Changing a nanobody's interface with an ATP-cone domain-containing protein

The starting design is a 124-residue nanobody that sits against two helical stretches and the adjoining loops of its target, an ATP-cone domain-containing protein from Lactobacillaceae. All structures and outcomes here come from computer prediction, and none has been measured at the bench.

Target: MDLAKSITDAKLRVIKNDGTLIEFHPDQLRAALSEFTNNPDVIKRSEVLILTQLLSYSEIKQFDLKCIVYRTLRQLRYSKVANQYYRKKLAHEL

Starting nanobody: QVQLVESGGGLVQAGDSLRLACAASGITVSDYAMGWFRQAPGKEREYIARIIPIDDFTYYADSVKGRYTISRDNAKNTAYLQMNSLKPEDTANYYCAAAKSFDDLESPSDYDYWGQGTQVTVSS

This is the structural model for those sequences.
Amino acid sequence: MDLAKSITDAKLRVIKNDGTLIEFHPDQLRAALSEFTNNPDVIKRSEVLILTQLLSYSEIKQFDLKCIVYRTLRQLRYSKVANQYYRKKLAHEL
Amino acid sequence: QVQLVESGGGLVQAGDSLRLACAASGITVSDYAMGWFRQAPGKEREYIARIIPIDDFTYYADSVKGRYTISRDNAKNTAYLQMNSLKPEDTANYYCAAAKSFDDLESPSDYDYWGQGTQVTVSS
Repeated sequence: MDLAKSITDAKLRVIKNDGTLIEFHPDQLRAALSEFTNNPDVIKRSEVLILTQLLSYSEIKQFDLKCIVYRTLRQLRYSKVANQYYRKKLAHEL
Repeated sequence: QVQLVESGGGLVQAGDSLRLACAASGITVSDYAMGWFRQAPGKEREYIARIIPIDDFTYYADSVKGRYTISRDNAKNTAYLQMNSLKPEDTANYYCAAAKSFDDLESPSDYDYWGQGTQVTVSS
């Protein structure tokens, strides 16, 4: 399955904290993960599981998207990437 | 108490093969990332290889790629490093390590448990 194409075709929208709607692009997820790791296997496996979960949405709050990313990284035991992601992308929203 | 005990080191000739074993207790090898490092006199510990439980993915440093193979035997709770085509430059103390985390395991600080080391000496 080409998950990136499926997500792009569904035109998934992200609801930012100020209520603004932006279109989700799968490349944004890859870029966000690449901030914390250069390991292509970590990026690929995380992307597959995250994008699969996003197939259930037409819209998603930015906070909930970040929680999906964080939870998925923890489930895969990519703990160092997960901790860095949490500290930089999530800690200030709690 | 976690204990990692390396064995199989020794003196060999250039071109020989050697297999190192890392017997674990206090952890289940199939549940941890297992890695090998080496340290030559006066040098920092150098990353060699690792194996992670996700699909038994293996990773190797460029200096040993194609010559070394990391593996594990879950029934014996033991990890292995097969070293082929050994060179004098491979002379070092070899250390086994284990980590709970599965990502970014190329630095010694990424690992939670360490063995005491086994010496490998390759003569020309």

Numbering runs sequentially along each chain, without an antibody scheme. The binder's CDR2 lies against target D41, R45 and Y78, with binder D55 forming a salt bridge to R45. CDR3 follows the target from R77 to V81 and also reaches T37, while D31 in CDR1 meets target R77. Each step makes one change to the incumbent, the best design so far.

1. Would I54L, in CDR2, be expected to mature affinity? Result: Yes, predicted affinity improves. Leucine rests against target R45 and Y78, as isoleucine does, and binder D31 gains a salt bridge to target R77. Moving the side chain's branch may let the loops settle more favorably. I54L is carried forward.

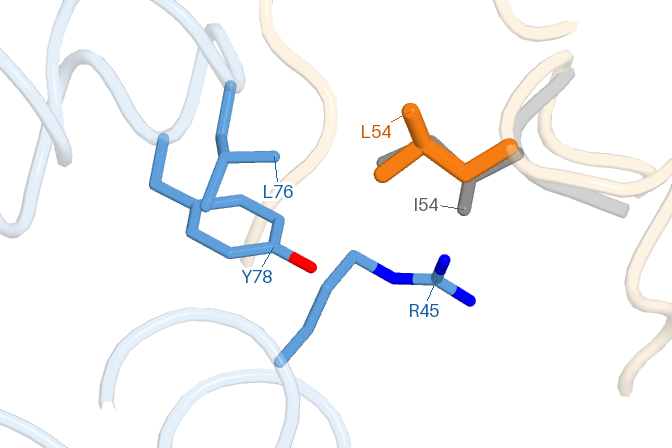
I54L beside target R45, L76 and Y78, with the old side chain gray, the new one orange and target residues blue. Throughout, dashed lines are the polar contacts of just the one model drawn; the description keeps to bonds found in a majority of the models.

2. Is the S101Q variant, altered in CDR3, worse at binding than the incumbent? Result: Yes, it is modelled as worse. Serine only grazes target R77, S79 and K80, whereas glutamine leans on K80. However, binder D103 loses hydrogen bonds to target S79 and K80, and binder D104 loses its own to K80. In this loop, the longer side chain seems to disturb its neighbors. S101 stays.

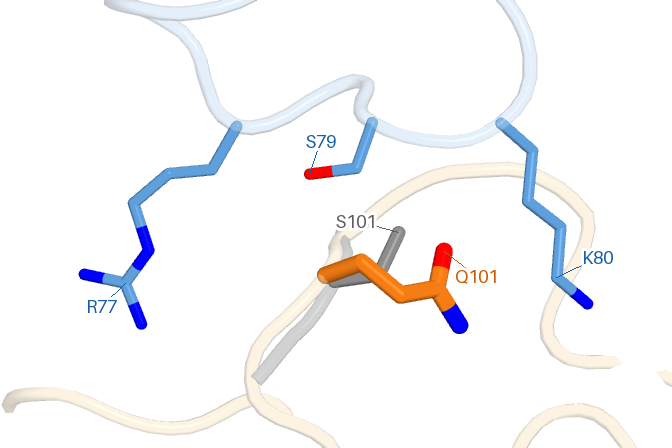
S101Q with target R77, S79 and K80.

3. Does D104G, in CDR3, strengthen the binder's hold? Result: Yes, predicted binding strengthens. The hydrogen bond from the backbone of D104 to target K80 disappears, as does that from the backbone of binder D103, and glycine makes no lasting contact. The contacts do not explain the gain, though glycine may relieve loop strain. D104G joins the incumbent.

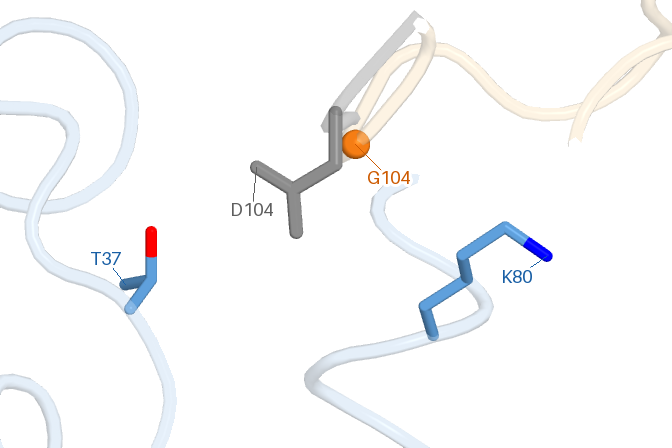
D104G with target T37 and K80.

4. Is the effect of D103G, in CDR3, positive, negative or null? Result: Strongly negative for predicted affinity. Aspartate nestles against target Y78 and K80 and hydrogen-bonds to the backbone of S79, K80 and V81. With glycine, the binder adopts another pose, where this position merely brushes target K61, F63 and D64. The aspartate appears to anchor the loop, and it stays.

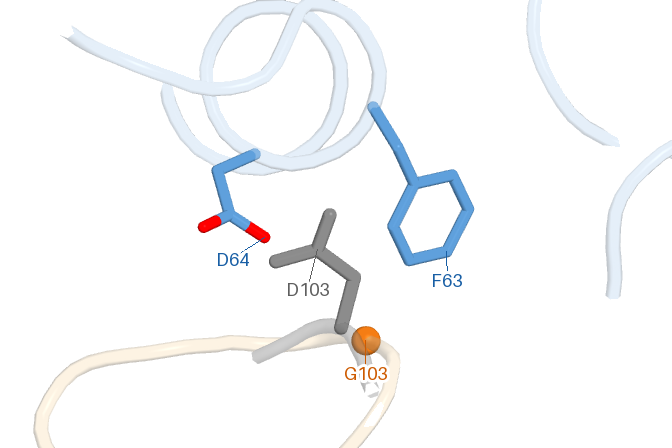
D103G with target F63 and D64, the old binder laid onto the new pose.

5. Is D110E, in CDR3, a gain or a loss for binding? Result: Seemingly a large loss, as computed. Aspartate lies against target K80 and forms a salt bridge with it. Glutamate keeps the charge, yet the variant cannot be placed reliably on the target, which suggests that length matters too. D110 stays.

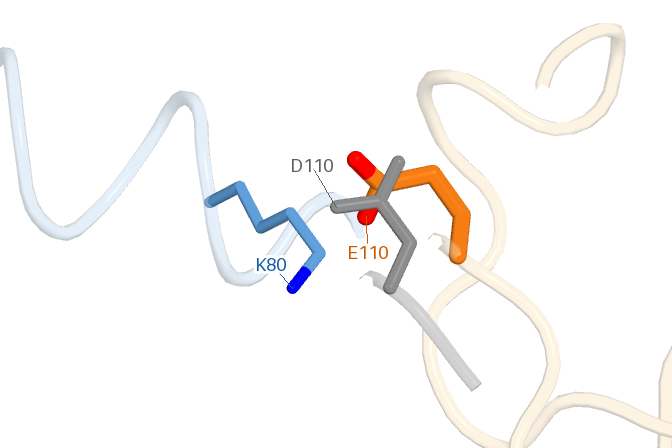
D110E with target K80.

6. Would L54Q count as an affinity-maturing change? Result: Yes, modelled affinity rises. Glutamine preserves leucine's contact with target R45 and Y78 and adds hydrogen bonds to Y78 and the backbone of L76. Its amide apparently satisfies polar groups that a hydrocarbon side chain cannot. L54Q is carried forward.

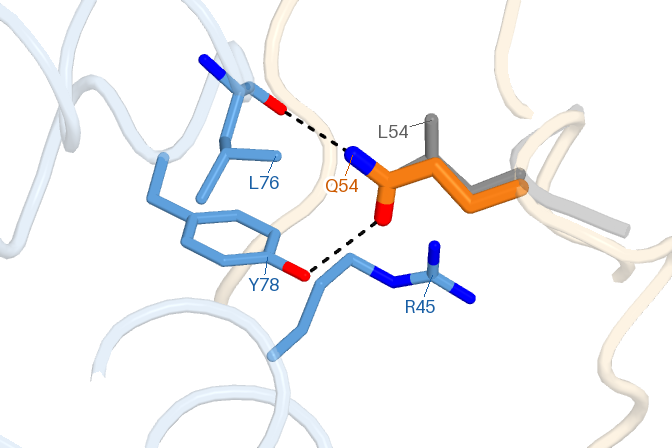
L54Q with target R45, L76 and Y78.

7. Does F57I, in CDR2, leave the binder worse off than the incumbent? Result: No, it is predicted to bind better. Both side chains rest on target D41, but with isoleucine, binder Y59 also touches and hydrogen-bonds to target N39. The smaller residue may give the tyrosine room to approach. F57I enters the incumbent.

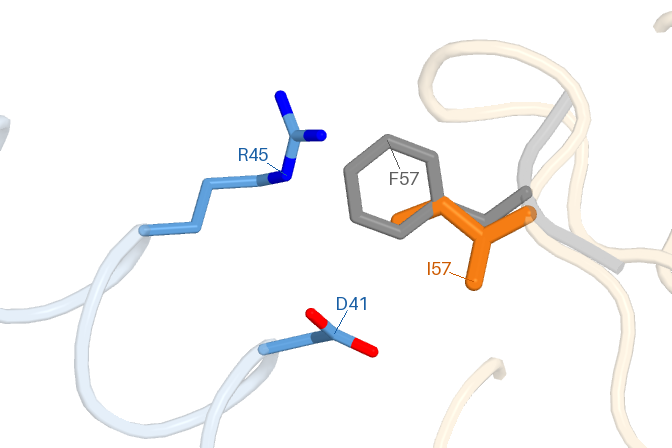
F57I with target D41 and R45.

8. Does D103S tighten the hold on the target? Result: No, predicted binding is far weaker. Aspartate's bonds to target S79, K80 and V81 give way to an uncertain placement of the whole binder. Those residues begin a helix, where exposed backbone NH groups welcome a negative charge, and a short, neutral serine is probably a poor substitute. D103 stays.

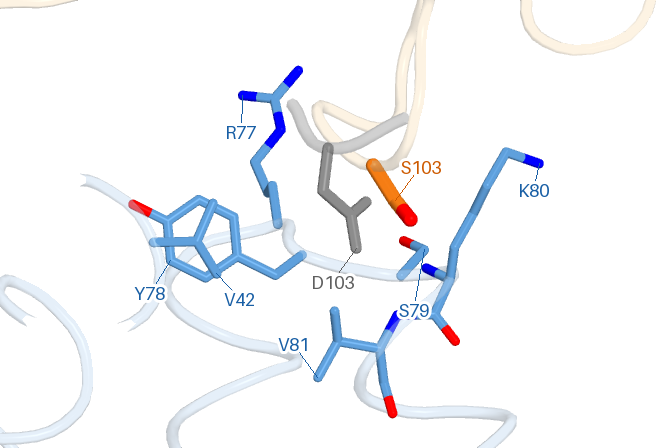
D103S laid onto the earlier design's pose, with target V42 and R77 through V81.

9. Is the effect of Y59K, in CDR2, positive, negative or null? Result: Negative, with a large drop in computed affinity. Tyrosine lies against target N39 and hydrogen-bonds to both N39 and D41. Lysine could in principle pair with D41, but it finds no stable partner, perhaps because it lacks the ring's rigid reach. Y59 stays.

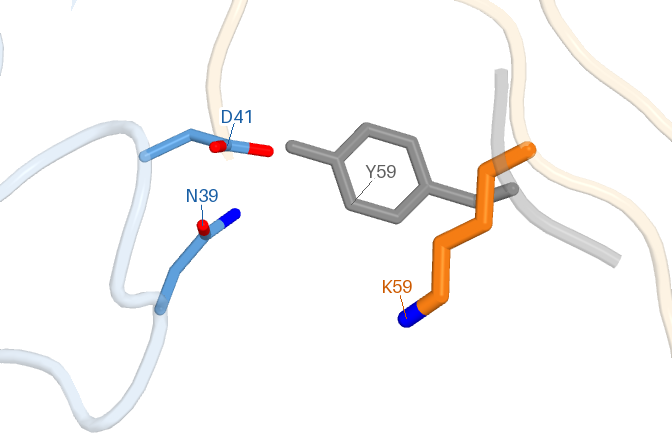
Y59K with target N39 and D41.

10. On the present incumbent, is S101Q a gain or a loss? Result: Seemingly neither; the prediction is a wash. Serine now hydrogen-bonds to the backbone of target R77 and S79. Glutamine only skims R77, S79 and K80, and binder D110 no longer lies snugly against K80. The contacts do not show why this costs so little, but comparison with step 2 suggests that a change's effect depends on the surrounding design. S101 stays.

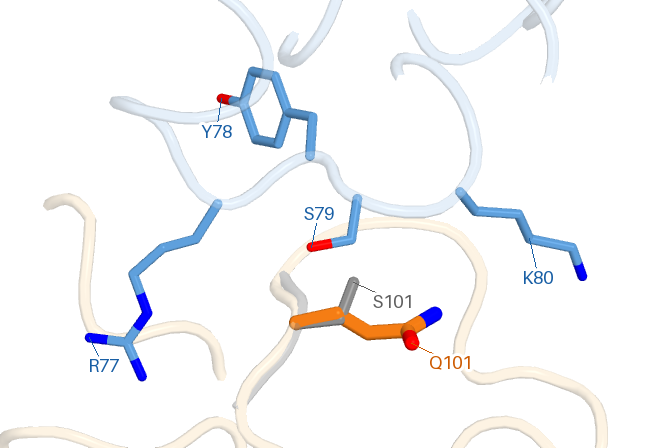
S101Q with target R77, Y78, S79 and K80.

11. Would D31W, in CDR1, be expected to mature affinity? Result: No, it sharply erodes predicted affinity. D31 hydrogen-bonds to target R77 through its own backbone, which tryptophan could also do, yet the variant finds no dependable binding position. Added bulk, or the loss of negative charge near the arginine, may be responsible. D31 stays.

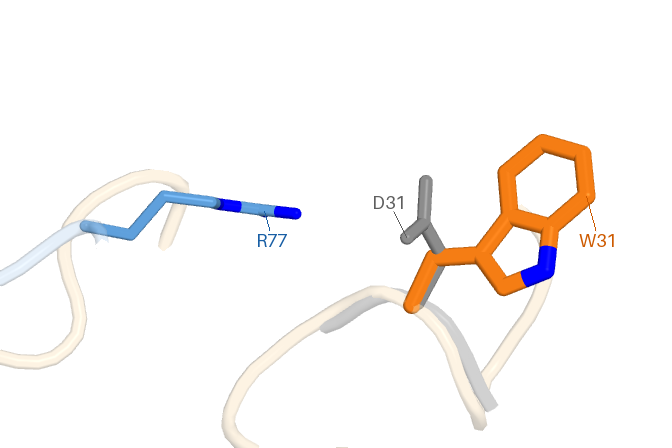
D31W laid onto the earlier design's pose, with target R77.

12. Is the S101D variant worse at binding than the incumbent? Result: Yes, far worse in the prediction. Serine bonds to the backbone of target R77 and S79, while the aspartate variant has no well-defined pose. Since neutral glutamine is tolerated in this same design, the trouble may be a charge pressed against backbone carbonyls and close to binder D103. S101 stays.

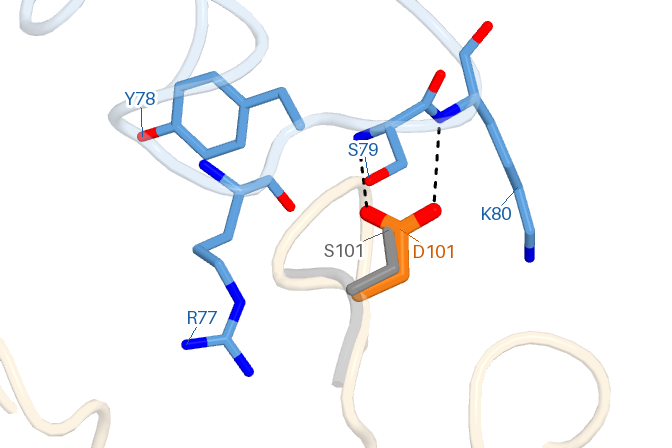
S101D with target R77, Y78, S79 and K80.

13. Does I57P strengthen the binder's grip? Result: No, modelled binding weakens. Proline keeps little of isoleucine's contact with target D41, and binder Y59 loses its hydrogen bond to target N39. A new bond from the backbone of binder Q54 to target R45 evidently fails to compensate. Proline's constrained backbone may reshape CDR2. I57 stays.

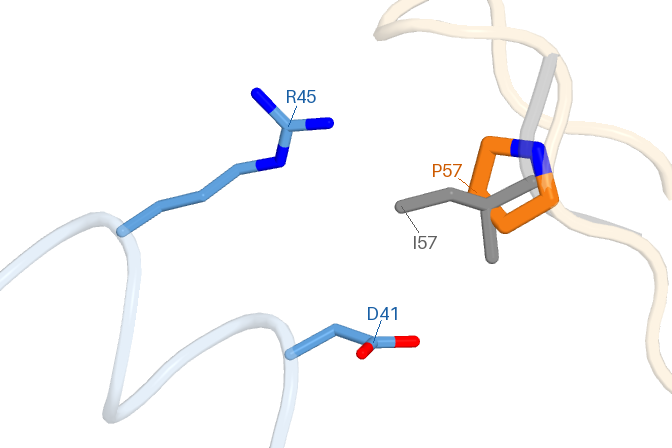
I57P with target D41 and R45.

14. Is the effect of Y59W positive, negative or null? Result: Strongly negative for predicted binding. Tryptophan rests against target D41 but gives up tyrosine's contact with N39 and its hydrogen bonds to both residues. An aromatic ring alone seems insufficient without a well-placed hydroxyl. Y59 stays.

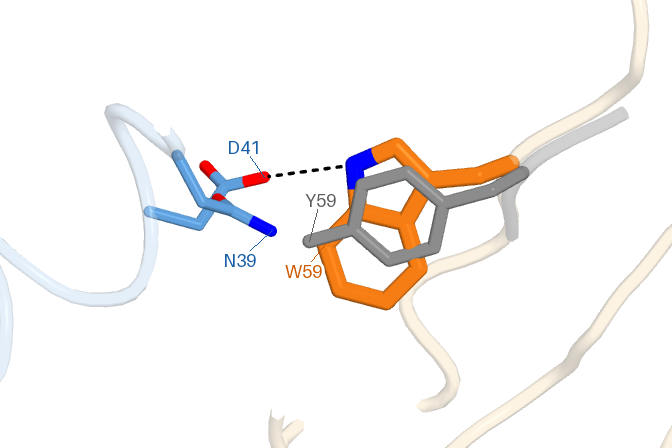
Y59W with target N39 and D41.

15. Is Y59R a gain or a loss for binding? Result: Seemingly a heavy loss in the prediction. Arginine forms a salt bridge with target D41, and binder D103 gains contact with target V81. But like lysine and tryptophan, arginine abandons target N39, so engaging N39 and D41 together appears to matter more than pairing charges. Y59 stays.

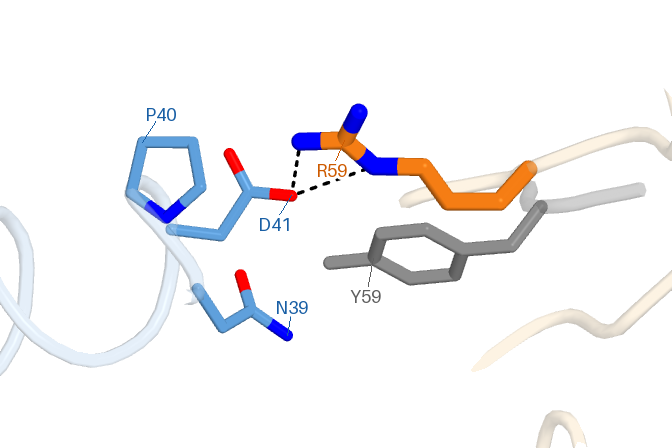
Y59R with target N39, P40 and D41.

16. Would D103T count as an affinity-maturing change? Result: No, computed affinity falls steeply. Where aspartate holds the backbone of target S79, K80 and V81, threonine leaves the binder without a convincing placement. Taken with glycine and serine, this points to a need for the carboxylate. D103 stays.

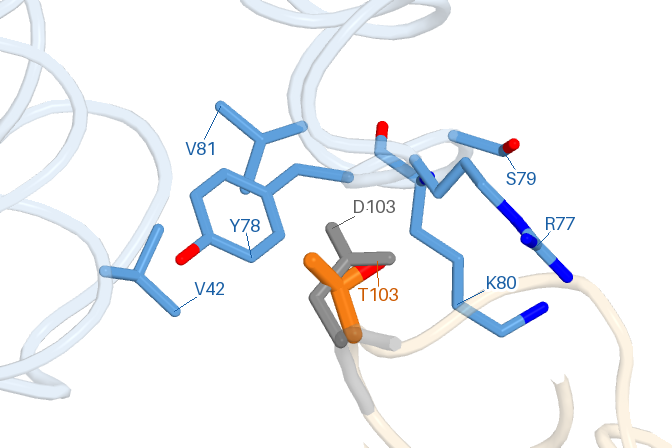
D103T laid onto the earlier design's pose, with target V42 and R77 through V81.

17. Is the K100R variant, altered in CDR3, worse than the incumbent? Result: No, they are comparable in predicted binding. Both residues hydrogen-bond to target R77 through their own backbone, which probably explains why swapping one long, positive side chain for another matters little. K100 stays.

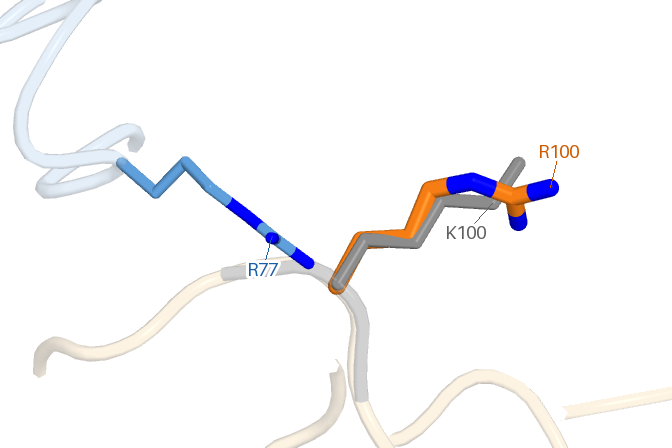
K100R with target R77.

18. Does F102G, in CDR3, strengthen the hold on the target? Result: No, predicted binding is much weaker. Phenylalanine lies against target R77 and Y78 and makes a backbone-to-backbone hydrogen bond with R77. With glycine, no trustworthy pose emerges, plausibly because the contact surface is gone and the loop is looser. F102 stays.

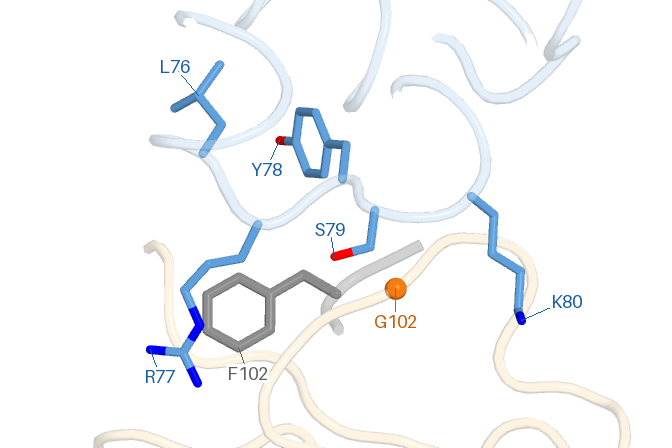
F102G laid onto the earlier design's pose, with target L76 through K80.

19. Is the effect of F102M positive, negative or null? Result: Negative for modelled affinity, though less so than glycine. Methionine keeps the backbone bond to target R77 and the contact with R77 and Y78, but binder S101 loses its bonds to the backbone of R77 and S79. Bulk seems to help, and a rigid ring may brace the loop better. F102 stays.

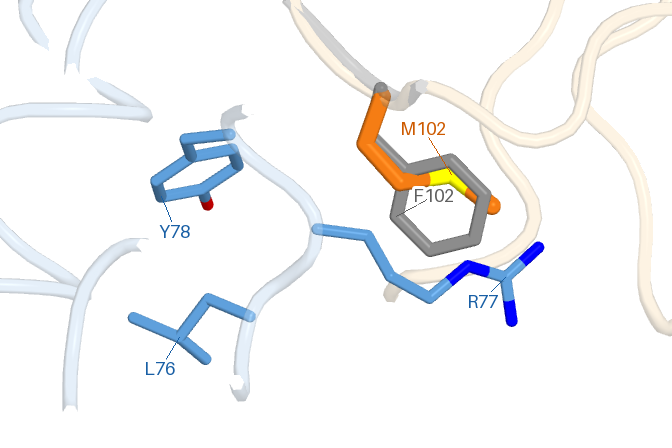
F102M with target L76, R77 and Y78.

The best design overall is the incumbent from step 7, carrying I54Q (by way of leucine), F57I and D104G. It is predicted to bind far better than the starting design, and its interface is modelled with confidence.

Final nanobody: QVQLVESGGGLVQAGDSLRLACAASGITVSDYAMGWFRQAPGKEREYIARIIPQDDITYYADSVKGRYTISRDNAKNTAYLQMNSLKPEDTANYYCAAAKSFDGLESPSDYDYWGQGTQVTVSS

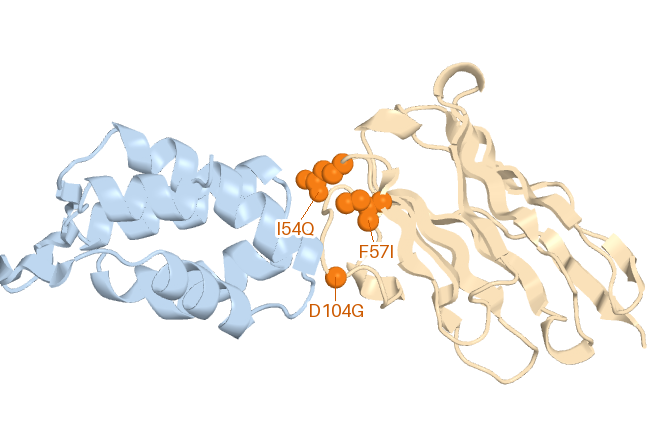
The whole final complex, with the target pale blue, the binder pale orange and side chains that differ from the start as orange spheres.

The predictions favor a binder that closely follows the target from R77 to V81. In CDR3, that means aspartate at 103 for the start of the helix, phenylalanine at 102 against R77 and Y78, a neutral serine at 101 for the target backbone, and a short acidic side chain at 110 for K80. Glycine is preferred to aspartate at 104, and either lysine or arginine serves at 100.

In CDR2, they favor glutamine at 54 to combine close contact with hydrogen bonding at target L76 and Y78, isoleucine at 57 beside D41, and tyrosine at 59 to span N39 and D41. Binder D55 keeps its salt bridge to target R45, though its importance is untested.

The predictions argue against replacing binder D103 or Y59, removing the ring at 102 or lengthening D110, and against tryptophan at 31, proline at 57 or a negative charge at 101. On this target, a matching charge appears to help only when the side chain's length and shape also fit.